# Designing a minibinder for an ImmA/IrrE family metallo-endopeptidase

The target is an ImmA/IrrE family metallo-endopeptidase from Oscillospiraceae.

Target sequence: MIRYPNYRRATNAAYELLIHYASFSLATNVFAIAENFLGNCKLLTYGQASFLYGYTVGNLLEVSEFGFSIVNGDKRIILYNEAMPLGSIRFTIAHEIGHFILKHRDEHDSAVEKEANCFARNLLCPLPVACNLCANSVQSYVSLFNVTPKMATVAFERQEDDRDNISLQNWGLFSEMLEACMECFVDTDEYNSYLDSSILVS

Starting binder: SKSKVFIFPIGPLKPSAYQILAELLPRLLPIWIQEIIEEEDDEEEAEERIEELEETIEEAIEALEELAEAN

Modelled complex:
């Protein structure tokens, strides 16, 4: 059975998450969202899973070279390959968050993968940020959002589709949040110091 | 209520992954058991949820082992 992906739902779910998370990070902190915000979600590297539960990294790579999630009821574990580039890791985690947020319950439905990709793109590369900061090239998307060139290319090329899918309410709410965050960024040294400290503690 | 285990890989599952996943699931069980214990104040309700979880995991293991045998 062929189901058409609900791109509008996936798009607005990403913005609703960003708005409710209300972080001051310009680049979406998918690690904090997964571990600290969503609840009922565990995040493990392949190395951690190997150390804690005795799997080989080779066995985990045989499941996926990037990562996977295991969902049981309202609980989930996301496992990811920490050897991949950071942009790939962030996409992997955002994609798995998408399955959780969109309540996907059919791992064989091709539409759910397209919805999770759309969710991840909008979570990582929100268009209002690109517009506000005049990011008008693929390379500026890579630099601004800390994503792979492949993800940046898709996000840049899909701008008009993403614009059409974002509800007026979510665009407005997110833009208000972004303006408030940009006022805080006037104290860049203070913000950068906090961010560096958070990385060391995590 | 009955739950089901879902697995969402990035990329397609290889047939060799089915047996690996069947061996993986029981080793993740303590994570979910600990969460149930922390969530439930009532010891009898916690025990009931753990039994349901174990049954759900056993069913998922059997399904994965069948897929591994078929491939």
């Amino acid at each position: 059975m062929i189901r058409y992906p609900n791109y509008r739902r996936a798009t607005n779910a990403a913005y609703e998450l960003l708005i409710h998370y209300a972080s001051f990070s310009l680049a979406t902190n998918v690690f904090a969202i997964a571990e600290n915000f969503l609840g009922n979600c565990k995040l493990l590297t392949y190395g951690q899973a190997s150390f804690l539960y005795g799997y080989t990294v080779g066995n985990l790579l045989e499941v996926s070279e990037f990562g996977f999630s295991i969902v049981n009821g309202d609980k989930r574990i996301i496992l990811y390959n920490e050897a991949m580039p950071l942009g790939s890791i962030r996409f992997t985690i955002a994609h798995e968050i998408g399955h959780f947020i969109l309540k996907h319950r059919d791992e064989h439905d091709s539409a759910v993968e397209k919805e999770a990709n759309c969710f991840a793109r909008n979570l990582l590369c929100p268009l209002p940020v690109a517009c506000n900061l005049c990011a008008n090239s693929v390379q500026s998307y890579v630099s601004l959002f800390n994503v792979t060139p492949k993800m940046a290319t898709v996000a840049f090329e899909r701008q008009e589709d993403d614009r059409d899918n974002i509800s007026l309410q979510n665009w407005g709410l997110f833009s208000e949040m972004l303006e408030a965050c940009m006022e805080c960024f006037v104290d860049t040294d203070e913000y950068n110091s906090y961010l560096d400290s958070s990385i060391l503690v995590s | 209520s009955k739950s089901k285990v879902f697995i969402f890989p990035i990329g397609p599952l290889k047939p060799s992954a089915y047996q690996i996943l069947a061996e993986l699931l029981p080793r993740l069980l303590p994570i979910w058991i600990q969460e149930i214990i922390e969530e439930e104040d009532d010891e009898e309700e916690a025990e009931e949820r753990i039994e349901e979880l174990e049954e759900t995991i056993e069913e998922a293991i059997e399904a994965l082992e069948e897929l591994a045998e078929a491939n």

All structures and binding effects here are computed predictions, not experimental measurements.

## Round 1: I20A

The starting binder is our first template, the design each change must beat. Ile20, in its first helix, touches target Asn59, Glu62 and Val63. Is the target predicted to be bound less tightly after I20A?

Result: Yes, less tightly. Of those partners, alanine keeps only Asn59, and binder Ala17 also loses target Val63. A methyl group is probably too short to cover this target helix.

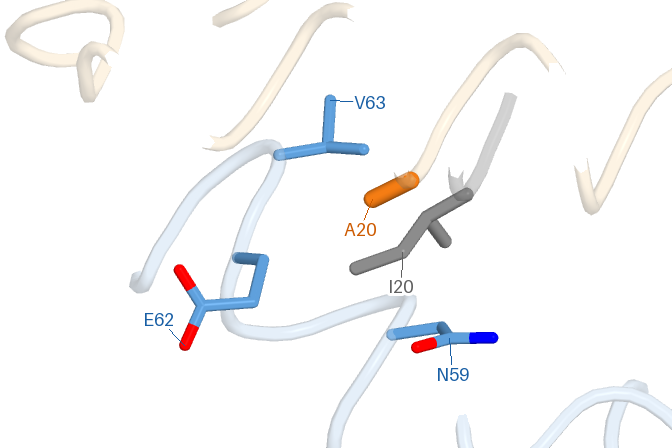
I20A beside target Asn59, Glu62 and Val63, with the old side chain gray, the new one orange and target residues blue. In every panel, a dashed line is a polar contact in that particular model; the text counts only contacts that most of the models share.

## Round 2: L28I

Further along the helix, binder Leu28 rests against target Tyr53 and Ile77. Is the L28I variant expected to bind worse?

Result: No, better, and it becomes the template. Ile28 keeps Ile77 but leaves Tyr53, while binder Trp32 gains target Arg76. The differently branched side chain may help the helix settle against the target's strands.

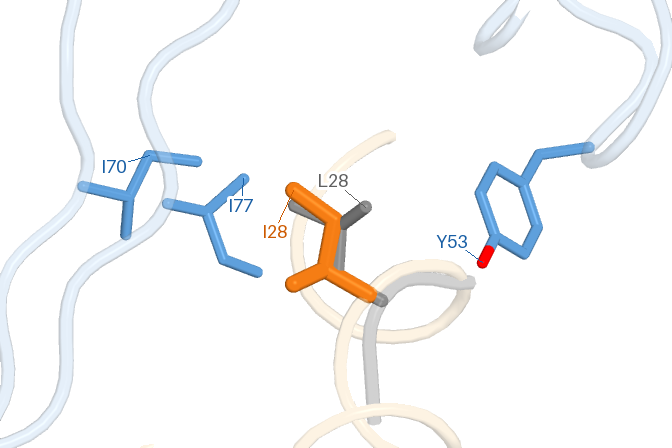
L28I with target Tyr53, Ile70 and Ile77.

## Round 3: F8S

Phe8, on the binder's strand, makes a backbone hydrogen bond with target Ser69 and touches Val71, His99, His104 and Glu107. Suppose F8S were present. Would the modelled binder be a poorer one?

Result: Yes, a poorer one, so Phe8 stays. Serine only grazes the target, and the backbone bond disappears. The ring probably fills this histidine-lined site and steadies the strand.

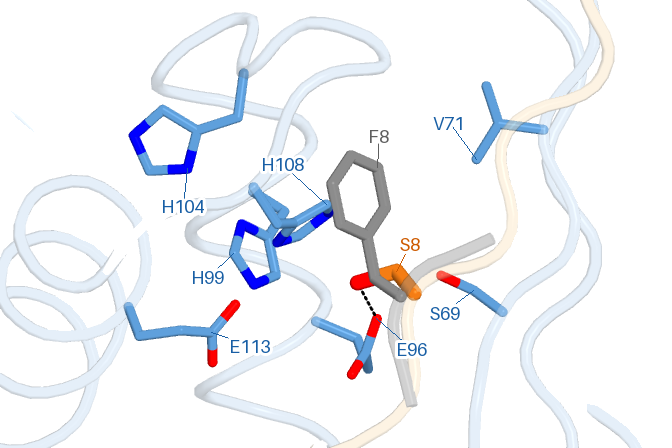
F8S with target Ser69, Val71, His99, His104 and nearby residues.

## Round 4: W32F

Binder Trp32, in the first helix, spans target Ile70, Asn72, Lys75, Arg76 and Ile77. Is the predicted effect of W32F on affinity enhancing, neutral or detrimental?

Result: Detrimental, and the template stands. Phenylalanine keeps every partner but Arg76, suggesting that the broader indole covers these strands better.

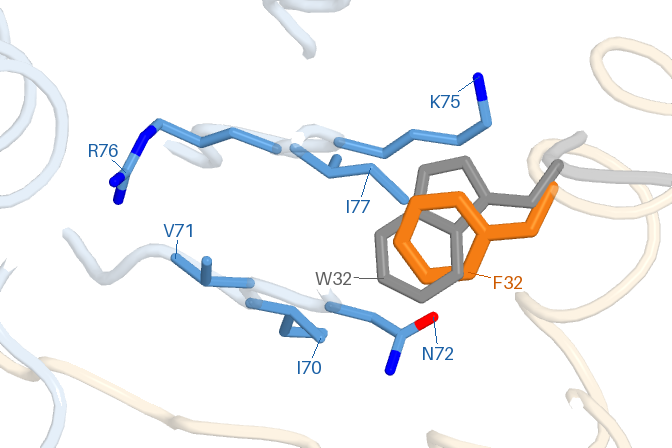
W32F with target Ile70, Asn72, Lys75, Arg76 and Ile77.

## Round 5: P12V, L25V and R49K

In the binder, loop residue Pro12 has no lasting target contact, Leu25 touches target Ile70, and Arg49, in the second helix, lies near the target's like-charged Lys75. If built, would the P12V, L25V, R49K variant be expected to outbind the template?

Result: Probably not; it would fall short. Val25 only brushes Ile70, and neither Val12 nor Lys49 engages the target consistently. Shorter reach at position 25 may matter, but no single change can be blamed.

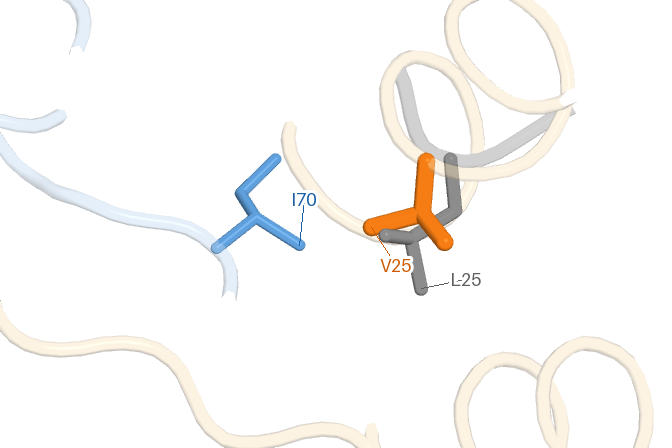
L25V with target Ile70.

## Round 6: L21V

Binder Leu21, in the first helix, meets target Val63. Will modelled binding be less tight after L21V?

Result: Yes, less tight, so Leu21 stays. Valine still touches Val63, but binder Lys14 loses its salt bridge to target Glu62, and binder Ile7 its backbone hydrogen bond to target Glu107. Leucine's shape may seat the helix better.

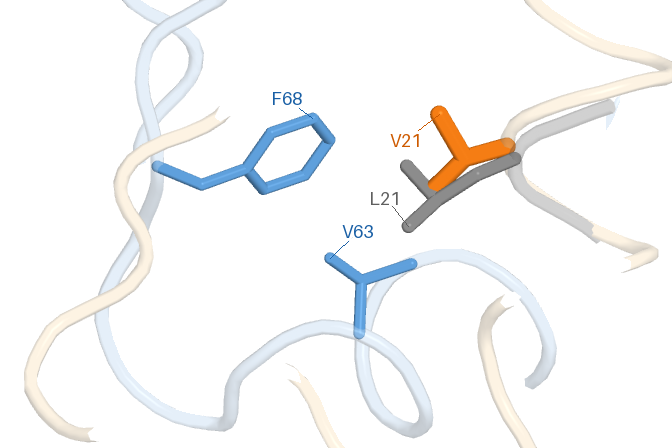
L21V with target Val63 and Phe68.

## Round 7: F8I

Binder Phe8 still lies against target Val71, His99, His104 and Glu107. Is the F8I variant predicted to bind worse?

Result: Yes, far worse, and it is dropped. Isoleucine preserves the backbone bond to target Ser69 but keeps only His99 of those four. Hydrophobicity alone seems insufficient, though the contacts do not explain why the loss exceeds serine's.

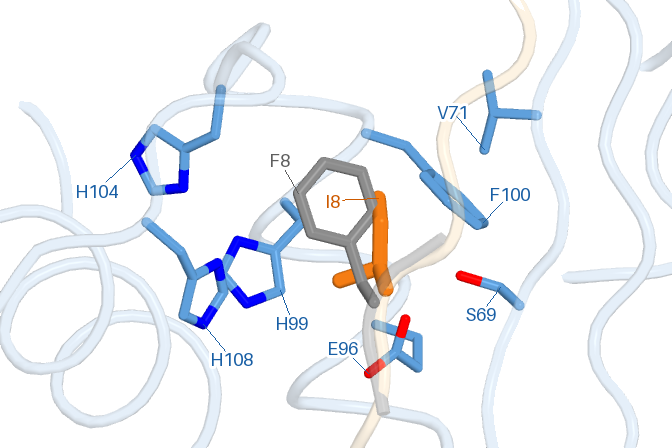
F8I with target Ser69, Val71, His99, His104 and nearby residues.

## Round 8: V5N

Val5, early in the binder's strand, leans on target Asn72. With V5N present, would the predicted binder be a poorer one?

Result: Yes, a much poorer one, so the template stands. Asn5 still meets Asn72, but binder Ser3 and Lys4 lose their hydrogen bonds to it, as Ile7 does to target Glu107. Asparagine favors strands less than β-branched residues do, which may loosen this segment.

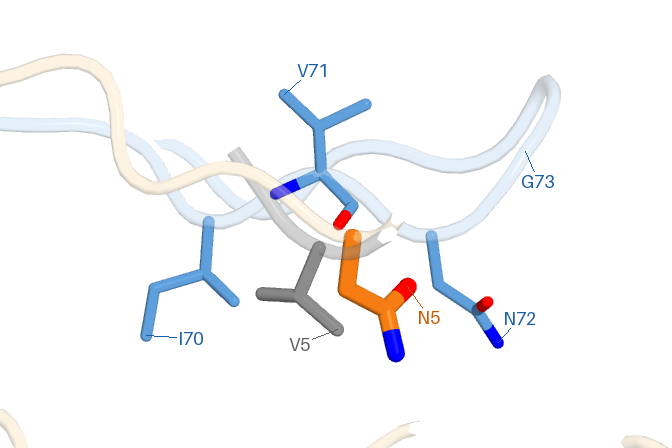
V5N with target Ile70, Val71, Asn72 and Gly73.

## Round 9: I10V

Binder Ile10, in the loop after the strand, forms backbone hydrogen bonds with target Ser64 and Gly67 and touches Phe66, Thr92 and His95. How would you class the computed effect of I10V on affinity: enhancing, neutral or detrimental?

Result: Enhancing, and this is the new template. Valine keeps all those interactions and also nestles against Gly67. One carbon fewer may let the loop sit closer.

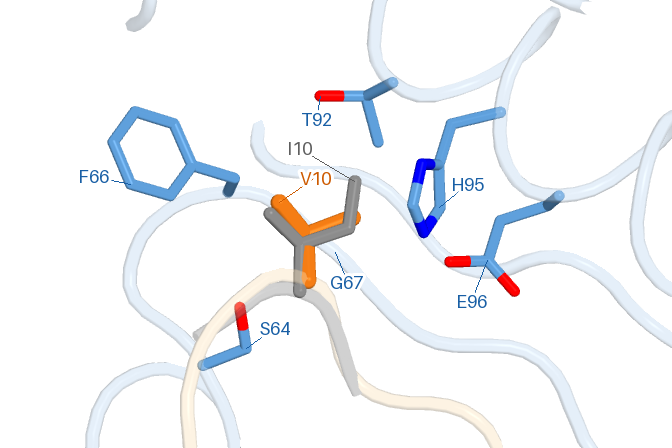
I10V with target Ser64, Phe66, Gly67, Thr92, His95 and Glu96.

## Round 10: L21Y

Binder Leu21 remains against target Val63. Would an L21Y variant beat the template in predicted binding?

Result: Probably not; it would fall far short. Tyrosine keeps the Val63 contact, and the contacts offer no clear explanation. With valine also worse, the site may need leucine's particular size and shape.

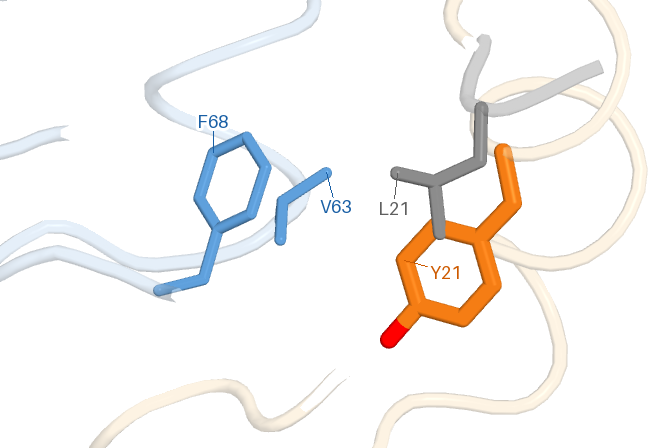
L21Y with target Val63 and Phe68.

## Round 11: V5I, F6E and I31V

Binder Val5 touches target Asn72, while Phe6 pairs its backbone with target Val71 and touches Arg105. Binder Ile31, in the first helix, meets target Lys42, Tyr53 and Ile77. Is the target expected to be held less tightly after V5I, F6E and I31V?

Result: No, about equally tightly, and none is kept. Ile5 retains Asn72, and Glu6 adds a salt bridge to Arg105 and a hydrogen bond to target Asp106. However, Val31 keeps only Tyr53, and binder Ile28 loses target Ile70 and Ile77. Gains and losses may cancel.

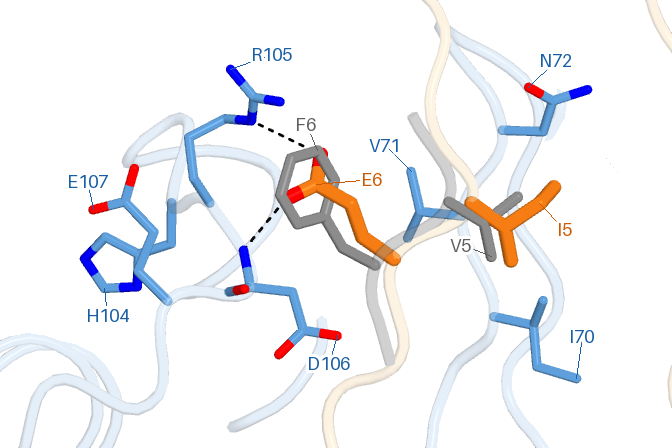
F6E and V5I with target Val71, Asn72, Arg105, Asp106 and nearby residues.

## Round 12: V5I, R27M and E35V

Binder Val5 touches target Asn72. In the first helix, Arg27 hydrogen-bonds to the backbone of target Tyr53 and lies against Tyr55, while Glu35 forms a salt bridge with target Lys75. Is the V5I, R27M, E35V variant going to bind worse in the model?

Result: No, better, and all three enter the template. Ile5 keeps Asn72, Met27 lies against both tyrosines, and Val35 touches target Asn40 and Lys75. Nonpolar contact may outweigh the lost salt bridges from binder Glu35 and Glu39 to Lys75, but the credit belongs to the set.

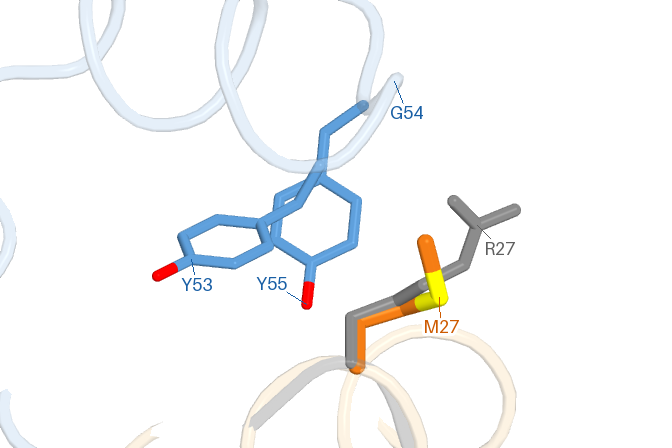
R27M with target Tyr53, Gly54 and Tyr55.

## Round 13: I31D

Binder Ile31 touches target Lys42, Tyr53 and Ile77. Suppose I31D were present. Would predicted binding be poorer?

Result: No, about as good as before, and Ile31 stays. Aspartate forms a salt bridge with Lys42 and a hydrogen bond with Tyr53, which plausibly offset the lost nonpolar contact.

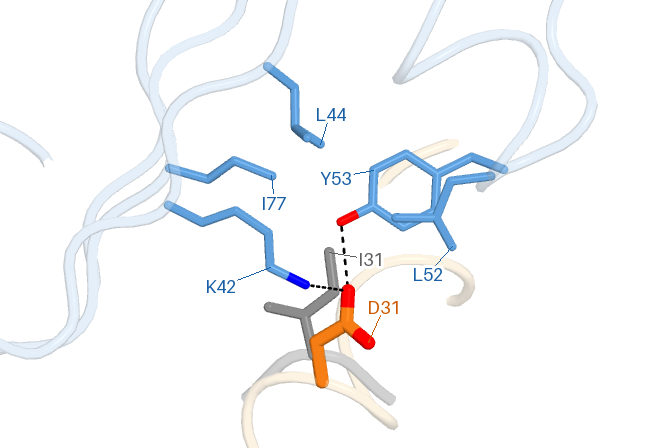
I31D with target Lys42, Leu44, Leu52, Tyr53 and Ile77.

## Round 14: M27R

Binder Met27 lies against target Tyr53 and Tyr55. Is the predicted effect of M27R on affinity enhancing, neutral or detrimental?

Result: Neutral, so Met27 remains. Arginine keeps Tyr55 and hydrogen-bonds to the backbone of target Gly54. Either long side chain seems to serve, suggesting that round 12's gain owes more to its other changes.

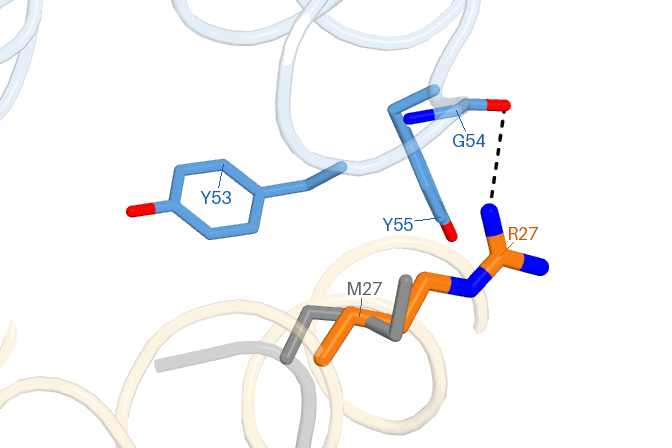
M27R with target Tyr53, Gly54 and Tyr55.

## Round 15: E23G

Binder Glu23, in the first helix, makes no consistent contact with the target. Would an E23G variant be predicted to bind better than the template?

Result: Probably not; they would be even, and Glu23 stays. Gly23 makes a backbone hydrogen bond to target Tyr55, perhaps offset by glycine's poor fit in helices.

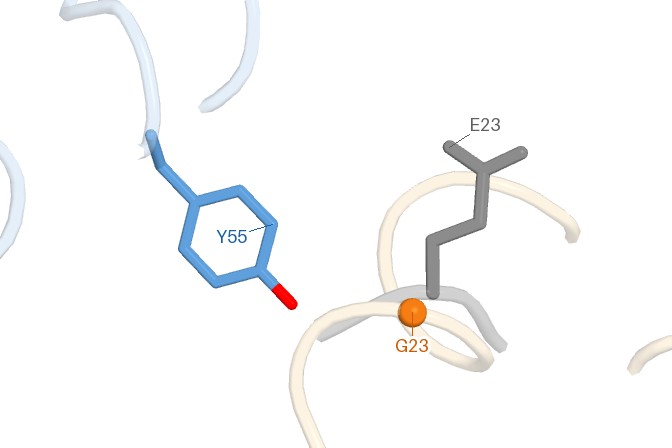
E23G with target Tyr55.

## Round 16: S3K, F6Y and M27R

Binder Ser3, in the opening loop, only skims target Asn72 and Gly73. Binder Phe6 engages target Val71 and Arg105, and Met27 meets target Tyr53 and Tyr55. Will computed binding be less tight after S3K, F6Y and M27R?

Result: No, about equally tight, so the template stands. Lys3 bonds to Asn72 through its backbone, Tyr6 adds target Glu107, and Arg27 bonds to Tyr53's backbone. Binder Ile7 and Ile28 both lose target Ile70, which may cancel those gains.

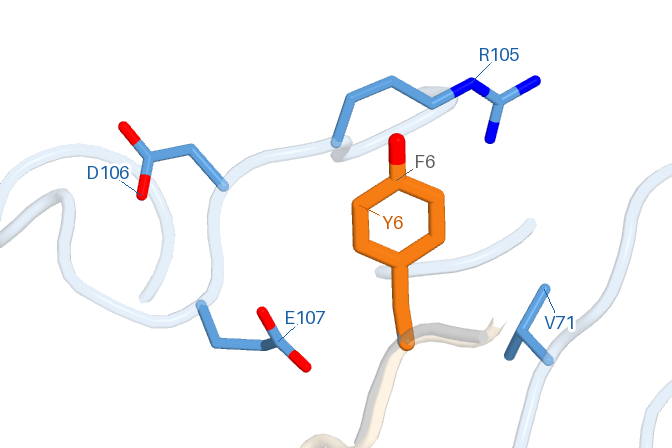
F6Y with target Val71, Arg105, Asp106 and Glu107.

## What this target wants

The best design comes from round 12 and carries V5I, I10V, R27M, L28I and E35V. It is predicted to bind far better than the starting binder, with a confidently modelled interface.

Final binder: SKSKIFIFPVGPLKPSAYQILAELLPMILPIWIQVIIEEEDDEEEAEERIEELEETIEEAIEALEELAEAN

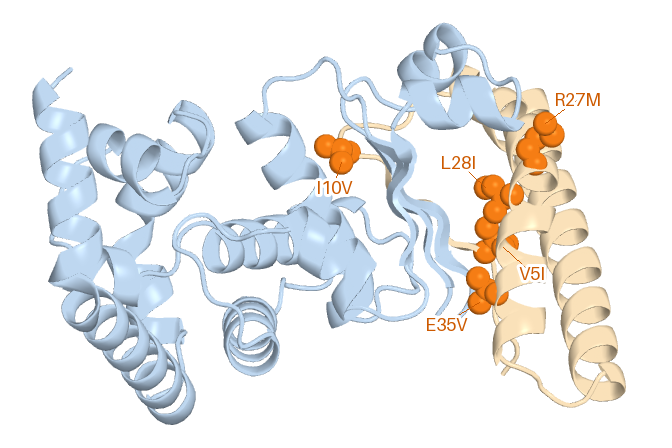
The final complex, with the target pale blue, the binder pale orange and side chains that differ from the start as orange spheres.

The predictions favor a binder strand that pairs through positions 6 and 8 with target Val71 and Ser69. They favor a β-branched residue at 5, phenylalanine at 8 against target His99 and His104, and a compact valine at 10 beside target Phe66 and Gly67.

Along the binder's first helix, they favor Ile20 and Leu21 on the target helix bearing Glu62 and Val63, and Ile28 and Trp32 over target Ile70 and Ile77. Leu25 and Val35 also belong to the preferred design, though each position was changed only alongside others. Positions 23, 27 and 31 look more tolerant.

The models argue against shrinking binder positions 20 or 32, removing the ring at 8, placing asparagine at 5, or swapping Leu21 for valine or tyrosine. A new salt bridge or hydrogen bond is no guarantee of better predicted binding, especially when it costs nonpolar contact.